# Reading an antibody interface on a viral tail protein

The surface this antibody Fv covers is a stretch of β-strands and their neighbouring loops on the target, a tail protein from a viral metagenome.

Target sequence: MVDALLKPIQKARIHNIAVSSGADFLATDLSPSKPPTLFRVMISVDTATRFSAYLIFNGADVVISHFNQGIDLVANCLYIFDILVGSLDTINFIVDDDVTINDFTVQEITAGTQ

Starting binder: VH: DVQLQESGPGLVKPSQSLSLTCSVTGYSITSYNYNNWIRQFPGNKLEWMGYILSSGRIIYNPSLKNRVSITRDTSKNQFFLKLNSVTAEDTARYYCTRQKRDPYYWGQGTLVTVSA VL: DIVMTQSQKFMSTSVGDRVSITCKASQNIYSFLAWYQQKPGQSPKLLIYSASTRFTGVPDRFTGSGSGTDFTLTINNMKSEDLADYFCQQDYNFPYTFGAGTKLELK

A model of the two together, with the target as the first chain:
């Protein structure tokens, strides 16, 4: 039996863009394409800041998820975080300070078949 | 200089709606910062009512979500609170705030009394 | 909802004293905790954010400590201008919630 290959799907990319505190990173909230869905988030910022996601459940109920246990990201370091997003849910991202996003990507990690 | 100023009627009858305006100077409500409504009851209890983000995204306190509406007018740099079906228990001082790590500001607050 | 408990509603103190005000969260909020001071007739003013970081212009006699569920605001060398109500607030998740407040009074 040939096993499923991991097939990351790029959902978003931001490169060298200034963002304001509390501004959504993305114009449109991201939705998973397949359940179960793991989103792999990579980020580097030019200034230390708290990095968080809004999770919107079933189009209505919002919670906030704080990456790095709420500890500021270190400036110019690359971080990788994994977060589960349900099939009826959406996600977007914010920071607590004005920063330049050096690089930001979101990949959906799904299982594929041969 | 950052200032937030609440305005609106100080007396509202039960079952009616209260409507408040926060007028902002010194920053743009579309540039950054969290724009909140917070109320303080007699006896000093504070309750966060919700906010509108610089992006326009709105988050309500779940206990109020069926009665509360937060909106904005970006051309006037104002944001608004509407609370429907008020009772005497909604009597409070209502504040608009810019609530973030630094800088952080509260308006002076406006007293709203709900009474027949 | 995350319940913030300030177990002492009133505290009697004297000028020059070291005063500690406590706040307990009903669940882990890491360091997502702010302290506010409110004097009569004024709006609340931010003292401490992120549990221990003083806001700009706040005297260094105010110190925040703790993480997780148990937090403390300490005032060293209490001054008469420090007589006020003190509130803790969590900004970990929605709805944001406040403690009921602790009022400092002169002995």
């Amino acid at each position: 039996m040939v096993d499923a290959l991991l097939k990351p799907i790029q959902k978003a990319r931001i490169h060298n863009i200034a963002v304001s505190s509390g501004a959504d990173f993305l114009a449109t909230d991201l939705s998973p394409s397949k359940p179960p869905t793991l989103f792999r988030v990579m980020i580097s910022v030019d200034t230390a800041t708290r990095f968080s996601a809004y999770l919107i459940f079933n189009g209505a109920d919002v919670v906030i998820s704080h990456f790095n246990q709420g500890i500021d990201l270190v400036a110019n370091c690359l971080y990788i975080f994994d977060i589960l997003v349900g099939s009826l849910d959406t996600i977007n991202f914010i920071v607590d300070d004005d920063v330049t996003i050096n690089d930001f990507t979101v990949q959906e990690i799904t299982a594929g078949t041969q | 200089d950052v200032q937030l100023q609440e305005s609106g009627p100080g007396l509202v009858k039960p079952s009616q709606s209260l409507s408040l305006t926060c007028s902002v100077t010194g920053y743009s409500i579309t540039s950054y910062n969290y724009n909140n409504w917070i109320r303080q009851f007699p006896g000093n209890k504070l309750e966060w009512m919700g906010y509108i983000l610089s992006s326009g995204r709105i988050i309500y306190n779940p206990s109020l979500k069926n009665r509360v509406s937060i909106t904005r007018d970006t051309s006037k740099n104002q944001f608004f609170l509407k609370l429907n079906s008020v009772t005497a228990e909604d009597t409070a001082r209502y504040y608009c705030t810019r609530q973030k790590r630094d800088p952080y500001y509260w308006g002076q607050g406006t007293l709203v009394t709900v009474s027949a | 909802d995350i319940v913030m408990t300030q177990s002492q509603k009133f505290m009697s103190t004297s000028v020059g004293d070291r005063v500690s005000i406590t706040c307990k969260a009903s669940q882990n909020i890491y360091s997502f905790l702010a302290w506010y001071q409110q004097k009569p007739g004024q709006s609340p003013k931010l003292l401490i954010y992120s549990a221990s970081t003083r806001f700009t212009g706040v005297p260094d006699r105010f110190t925040g400590s703790g993480s997780g569920t148990d937090f403390t605001l300490t005032i060293n060398n209490m001054k008469s201008e420090d007589l006020a109500d003190y509130f803790c607030q969590q900004d970990y998740n929605f709805p944001y919630t406040f403690g009921a407040g602790t009022k400092l009074e002169l002995k």

All structures and outcomes here are computed, not measured by experiment. VH and VL are the binder's heavy and light variable domains, and numbering is sequential along each chain. Each trial is compared with the working design, the best so far, and mutations carry forward only where stated.

## Trial 1

Q: VH Y34 rests on target G22 and hydrogen-bonds to target D96. How would Y to F at position 34 change the interaction?

A: It is predicted to weaken it. F34 touches target G22 and I94 but lacks the hydroxyl that bonded to D96, which probably explains the loss.

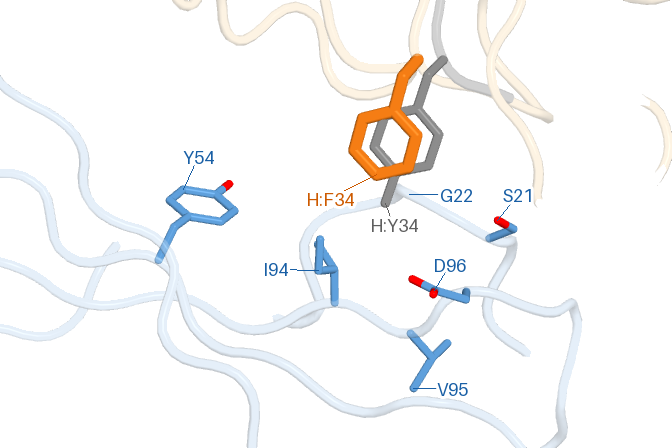
Y to F at VH position 34 near target G22, I94 and D96, with the old side chain gray, the new one orange and the target blue. Throughout, dashed lines are the polar contacts of just the one model drawn; the description keeps to bonds found in a majority of the models.

## Trial 2

Q: VH Y32 touches target S20 and S21, VH R101 forms salt bridges with target D72 and D97, and VL Y92 lies against target H66. How does this set rate: Y to L at VH position 32, R to N at VH position 101, and Y to G at VL position 92?

A: Very harmful, by prediction. N101 hydrogen-bonds to target S21 but has no salt bridges, G92 keeps only the backbone bond to H66, and L32 just grazes the serines. VH Y34 also loses its bond to target D96. Lost charge pairing and packing may both contribute.

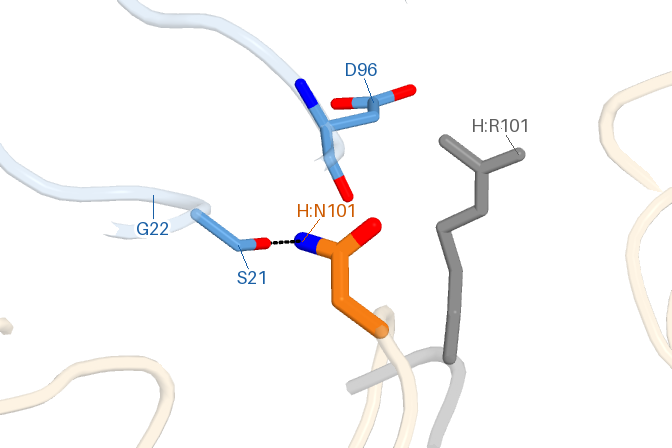
R to N at VH position 101 near target S21, G22 and D96, with the old binder laid onto the new pose.

## Trial 3

Q: VH Y32 meets target S20 and S21, VH Y34 meets target G22 and D96, and VL F32 meets target R50, H66 and G70. Is the binder improved by Y to S at VH position 32, Y to E at VH position 34, and F to Y at VL position 32?

A: It appears not; predicted binding worsens. VH S32 only brushes S21, and E34 has no lasting contact. VL Y32 bonds to the G70 backbone but leaves H66. An acid near target D96 may be unfavorable, though no mutation is isolated here.

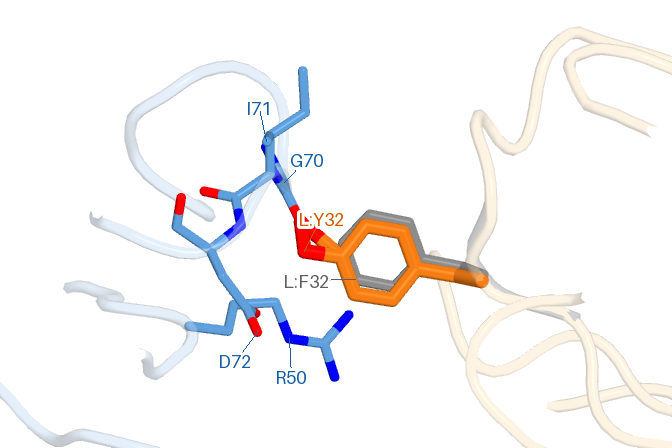
F to Y at VL position 32 near target R50 and G70, with the old binder laid onto the new pose.

## Trial 4

Q: VH Y32 lies against target S20 and S21. How would Y to I at position 32 alone change the interaction?

A: It likely wouldn't change predicted binding. I32 makes no persistent contact, suggesting that the ring's packing adds little.

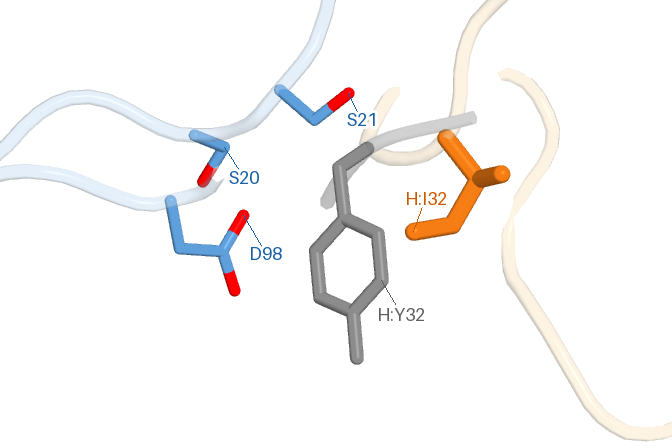
Y to I at VH position 32, with target S20, S21 and D98.

## Trial 5

Q: How does Y to R at VH position 32 rate, replacing the same ring on target S20 and S21?

A: Neutral, most likely, in the model. R32 gains a salt bridge to target D98, while VH R101 stops packing against target R50. These changes may cancel, or the new charge pair may be worth little.

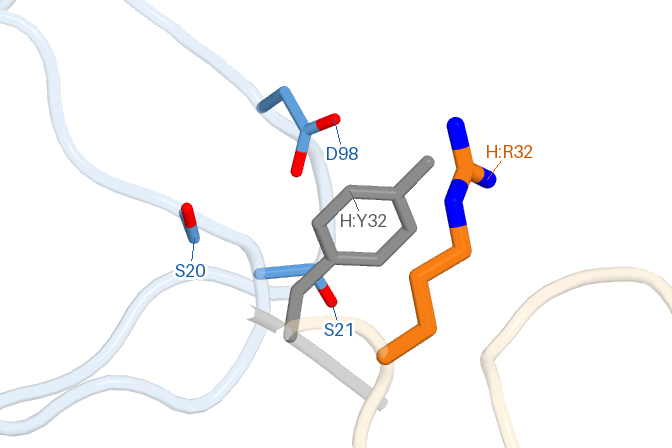
Y to R at VH position 32, with target S20, S21 and D98.

## Trial 6

Q: VH R57 forms salt bridges with target D24 and D29 and leans on target Y54. Is the binder improved by R to Y at position 57?

A: It appears not; predicted binding worsens sharply. The variant cannot be placed reliably, so its contacts are unknown. A neutral ring presumably cannot replace a positive charge beside these aspartates.

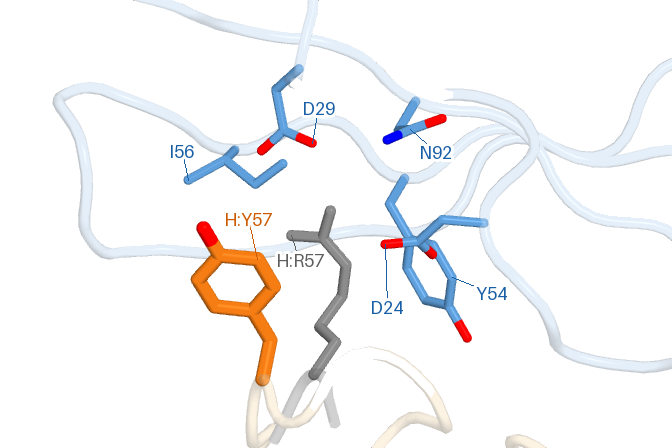
R to Y at VH position 57 near target D24, D29 and Y54, with the variant laid onto the earlier pose.

## Trial 7

Q: VL F94 covers target Y54, V62 and I64. How would F to L at position 94 change the interaction?

A: It is expected to weaken it greatly. L94 reaches only I64, and some VH contacts rearrange. Leucine is hydrophobic too, but apparently too small to span this patch on the strands.

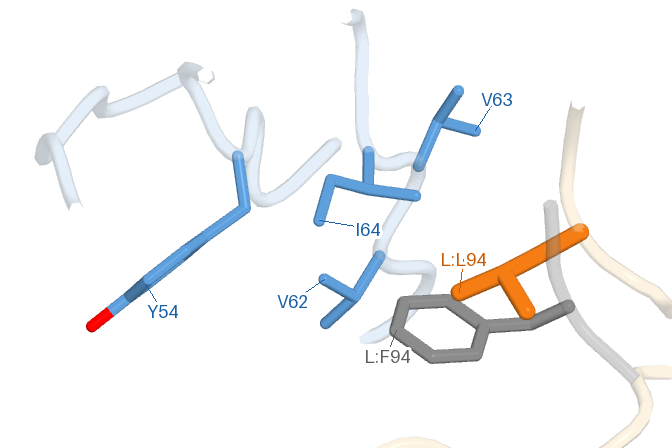
F to L at VL position 94, with target Y54, V62 and I64.

## Trial 8

Q: VH L53 sits against target Y54. How does L to Y at position 53 rate?

A: Most likely very harmful to modelled binding. Y53 still touches Y54, but the binder shifts on the target, suggesting too little room for the ring.

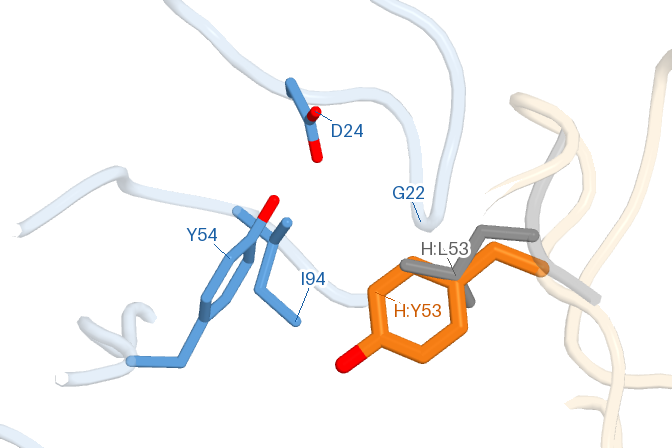
L to Y at VH position 53, with target G22, D24 and Y54.

## Trial 9

Q: VH R101 pairs with target D72 and D97 and presses against target R50 and D96. Is the binder improved by R to H at position 101?

A: It appears not; computed binding worsens. H101 touches D96 and hydrogen-bonds to D97, but this shorter, mostly neutral side chain forms no salt bridges. That loss seems to outweigh any relief from removing a positive charge near R50.

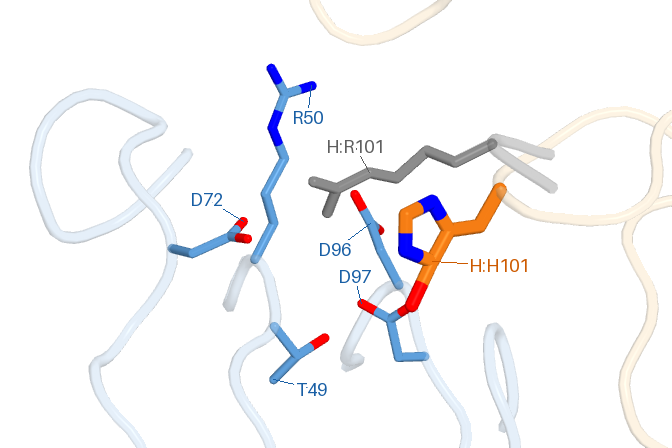
R to H at VH position 101, with target R50, D72, D96 and D97.

## Trial 10

Q: VH Y51 hydrogen-bonds to target Y54. How would Y to F at position 51 change the interaction?

A: It is predicted to weaken it severely. No trustworthy pose emerges, but since only the hydroxyl is removed, its hydrogen bond is probably important.

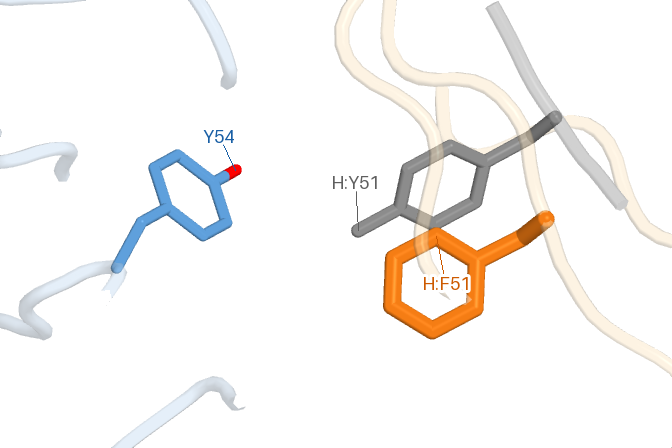
Y to F at VH position 51, with target Y54.

## Trial 11

Q: VH L53 contacts target Y54. How does L to A at position 53 rate?

A: Beneficial, by prediction, and A53 enters the working design. It only skims target G22, but VH Y51 and I59 now pack against Y54. Removing bulk seems to let these neighbours settle closer.

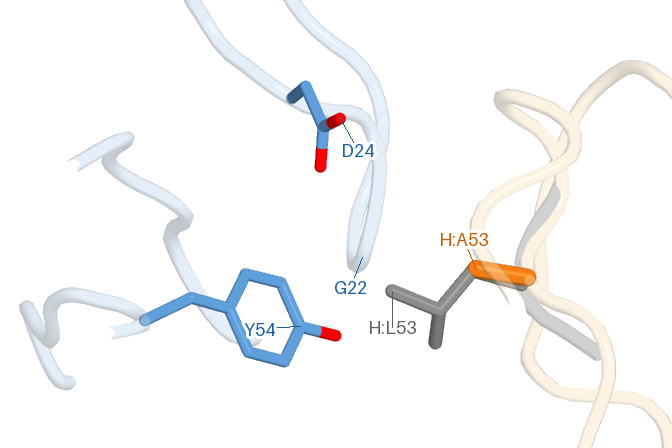
L to A at VH position 53, with target G22, D24 and Y54.

## Trial 12

Q: VH S31 grazes target S20, VH Y51 bonds to and rests on target Y54, and VH R57 pairs with target D24 and D29. Is the binder improved by S to G at position 31, Y to A at position 51, and R to K at position 57?

A: It appears not; predicted binding is much worse. K57 retains the salt bridges and G31 brushes target S21, but A51 loses contact and VH I59 comes off Y54. Trial 10 makes position 51 the main suspect, without clearing the others.

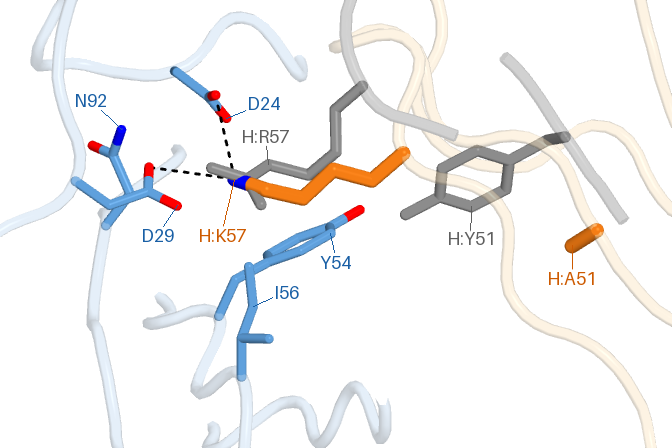
R to K at VH position 57 and Y to A at VH position 51, with target D24, D29 and Y54.

## Trial 13

Q: VH S55 hydrogen-bonds to target D24, VH K100 has no stable contact in the working design, and VL Y30 touches target Q69. How would S to T at VH position 55, K to D at VH position 100, and Y to L at VL position 30 change the interaction?

A: They are expected to weaken it. T55 loses the bond, D100 makes no stable contact, and L30 still touches Q69. VH Y51 also stops packing against target Y54. The losses at D24 and Y54 are plausible causes, but the mutations cannot be separated.

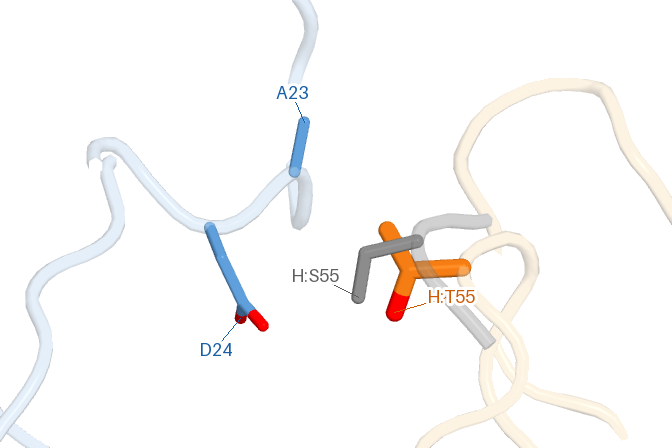
S to T at VH position 55, with target A23 and D24.

## Trial 14

Q: VH Y34 now touches only target G22. How does Y to L at position 34 rate?

A: Very harmful, most likely, to computed binding. The pose is too uncertain to read contacts from. A flat ring may fit against glycine's exposed backbone better than a branched side chain does.

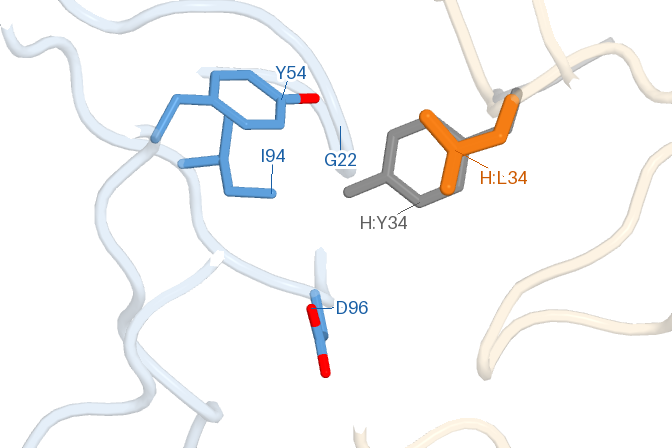
Y to L at VH position 34, with target G22, I94 and D96.

## Trial 15

Q: VH Y34 rests on target G22, VH A53 skims it, and VH N35 has no lasting target contact. Is the binder improved by Y to F at position 34, N to Q at position 35, and A to N at position 53?

A: It appears so; predicted binding strengthens, and all three join the working design. N53 hydrogen-bonds to target D24, Y54 and the G22 backbone. F34 touches target G22 and I94, while Q35 stays off the target. VH N33 and S54 gain bonds to the target backbone at S21 and G22.

Asparagine's compact amide, both donor and acceptor, plausibly suits this polar spot, though its share is not isolated. F34 may cost less than in trial 1 because the bond to target D96 is already absent.

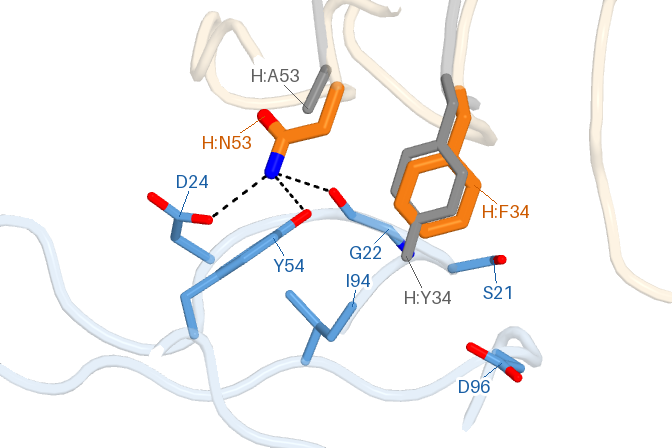
Y to F at VH position 34 and A to N at VH position 53, with target G22, D24, Y54 and I94.

## Trial 16

Q: VH P103, in CDR-H3, makes no persistent target contact. How would P to I at position 103 change the interaction?

A: It is predicted to strengthen it, and I103 is kept in the working design. It has no persistent contact either, so the contacts do not explain the gain. Replacing proline might alter the loop's shape.

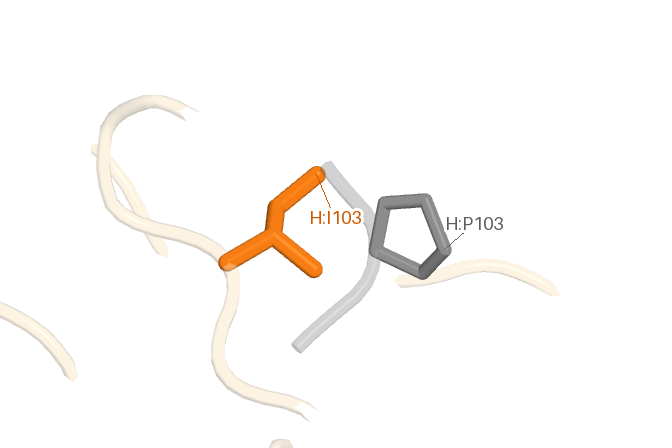
P to I at VH position 103, with the old binder laid onto the new pose and no target residue close enough to draw.

## Trial 17

Q: VH N53 hydrogen-bonds to target G22, D24 and Y54. How does N to L at position 53 rate?

A: Very harmful, by prediction. L53 merely rests against Y54, while VH S54 and S55 lose bonds to the backbone of G22 and D24, respectively. Leucine probably both removes polar contacts and crowds its neighbours.

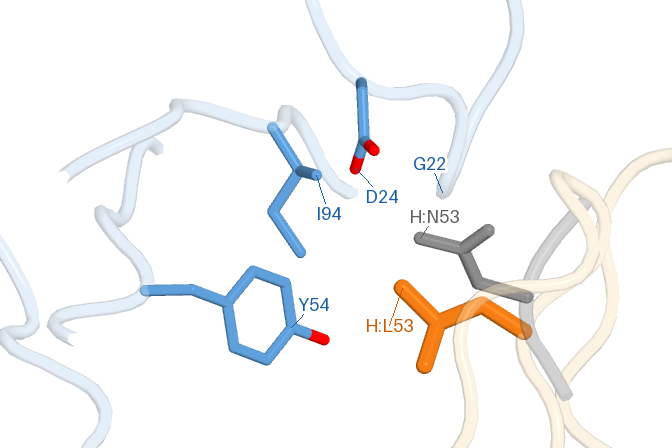
N to L at VH position 53, with target G22, D24 and Y54.

## What this target wants from a binder

The best design comes from trial 16 and is predicted to bind far better than the start. Its mutations are all in VH: Y to F at position 34, N to Q at position 35, L to N at position 53, and P to I at position 103.

Final binder: VH: DVQLQESGPGLVKPSQSLSLTCSVTGYSITSYNFQNWIRQFPGNKLEWMGYINSSGRIIYNPSLKNRVSITRDTSKNQFFLKLNSVTAEDTARYYCTRQKRDIYYWGQGTLVTVSA VL: DIVMTQSQKFMSTSVGDRVSITCKASQNIYSFLAWYQQKPGQSPKLLIYSASTRFTGVPDRFTGSGSGTDFTLTINNMKSEDLADYFCQQDYNFPYTFGAGTKLELK

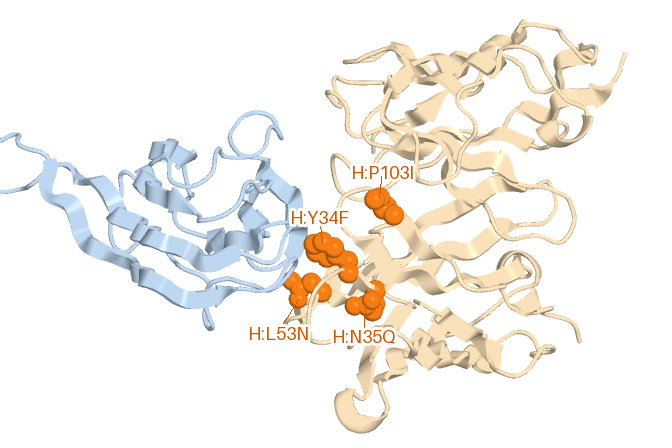
The final complex, with the target pale blue, the binder pale orange and side chains that differ from the start as orange spheres.

Around target Y54, the predictions favor a tyrosine hydroxyl at VH 51 and a broad aromatic ring at VL 94. Along the target loop from S21 to D24, they favor a ring at VH 34 and a compact residue at VH 53, with asparagine in the best design. They also favor positive side chains at VH 57, facing target D24 and D29, and at VH 101, facing target D72 and D97. VH 32 tolerates isoleucine or arginine, and isoleucine outperforms proline at VH 103 for reasons that remain unclear.

The predictions argue against bulky residues at VH 53, leucine in place of the rings at VH 34 or VL 94, removing the VH 51 hydroxyl, and neutralizing the arginine at VH 57 or VH 101.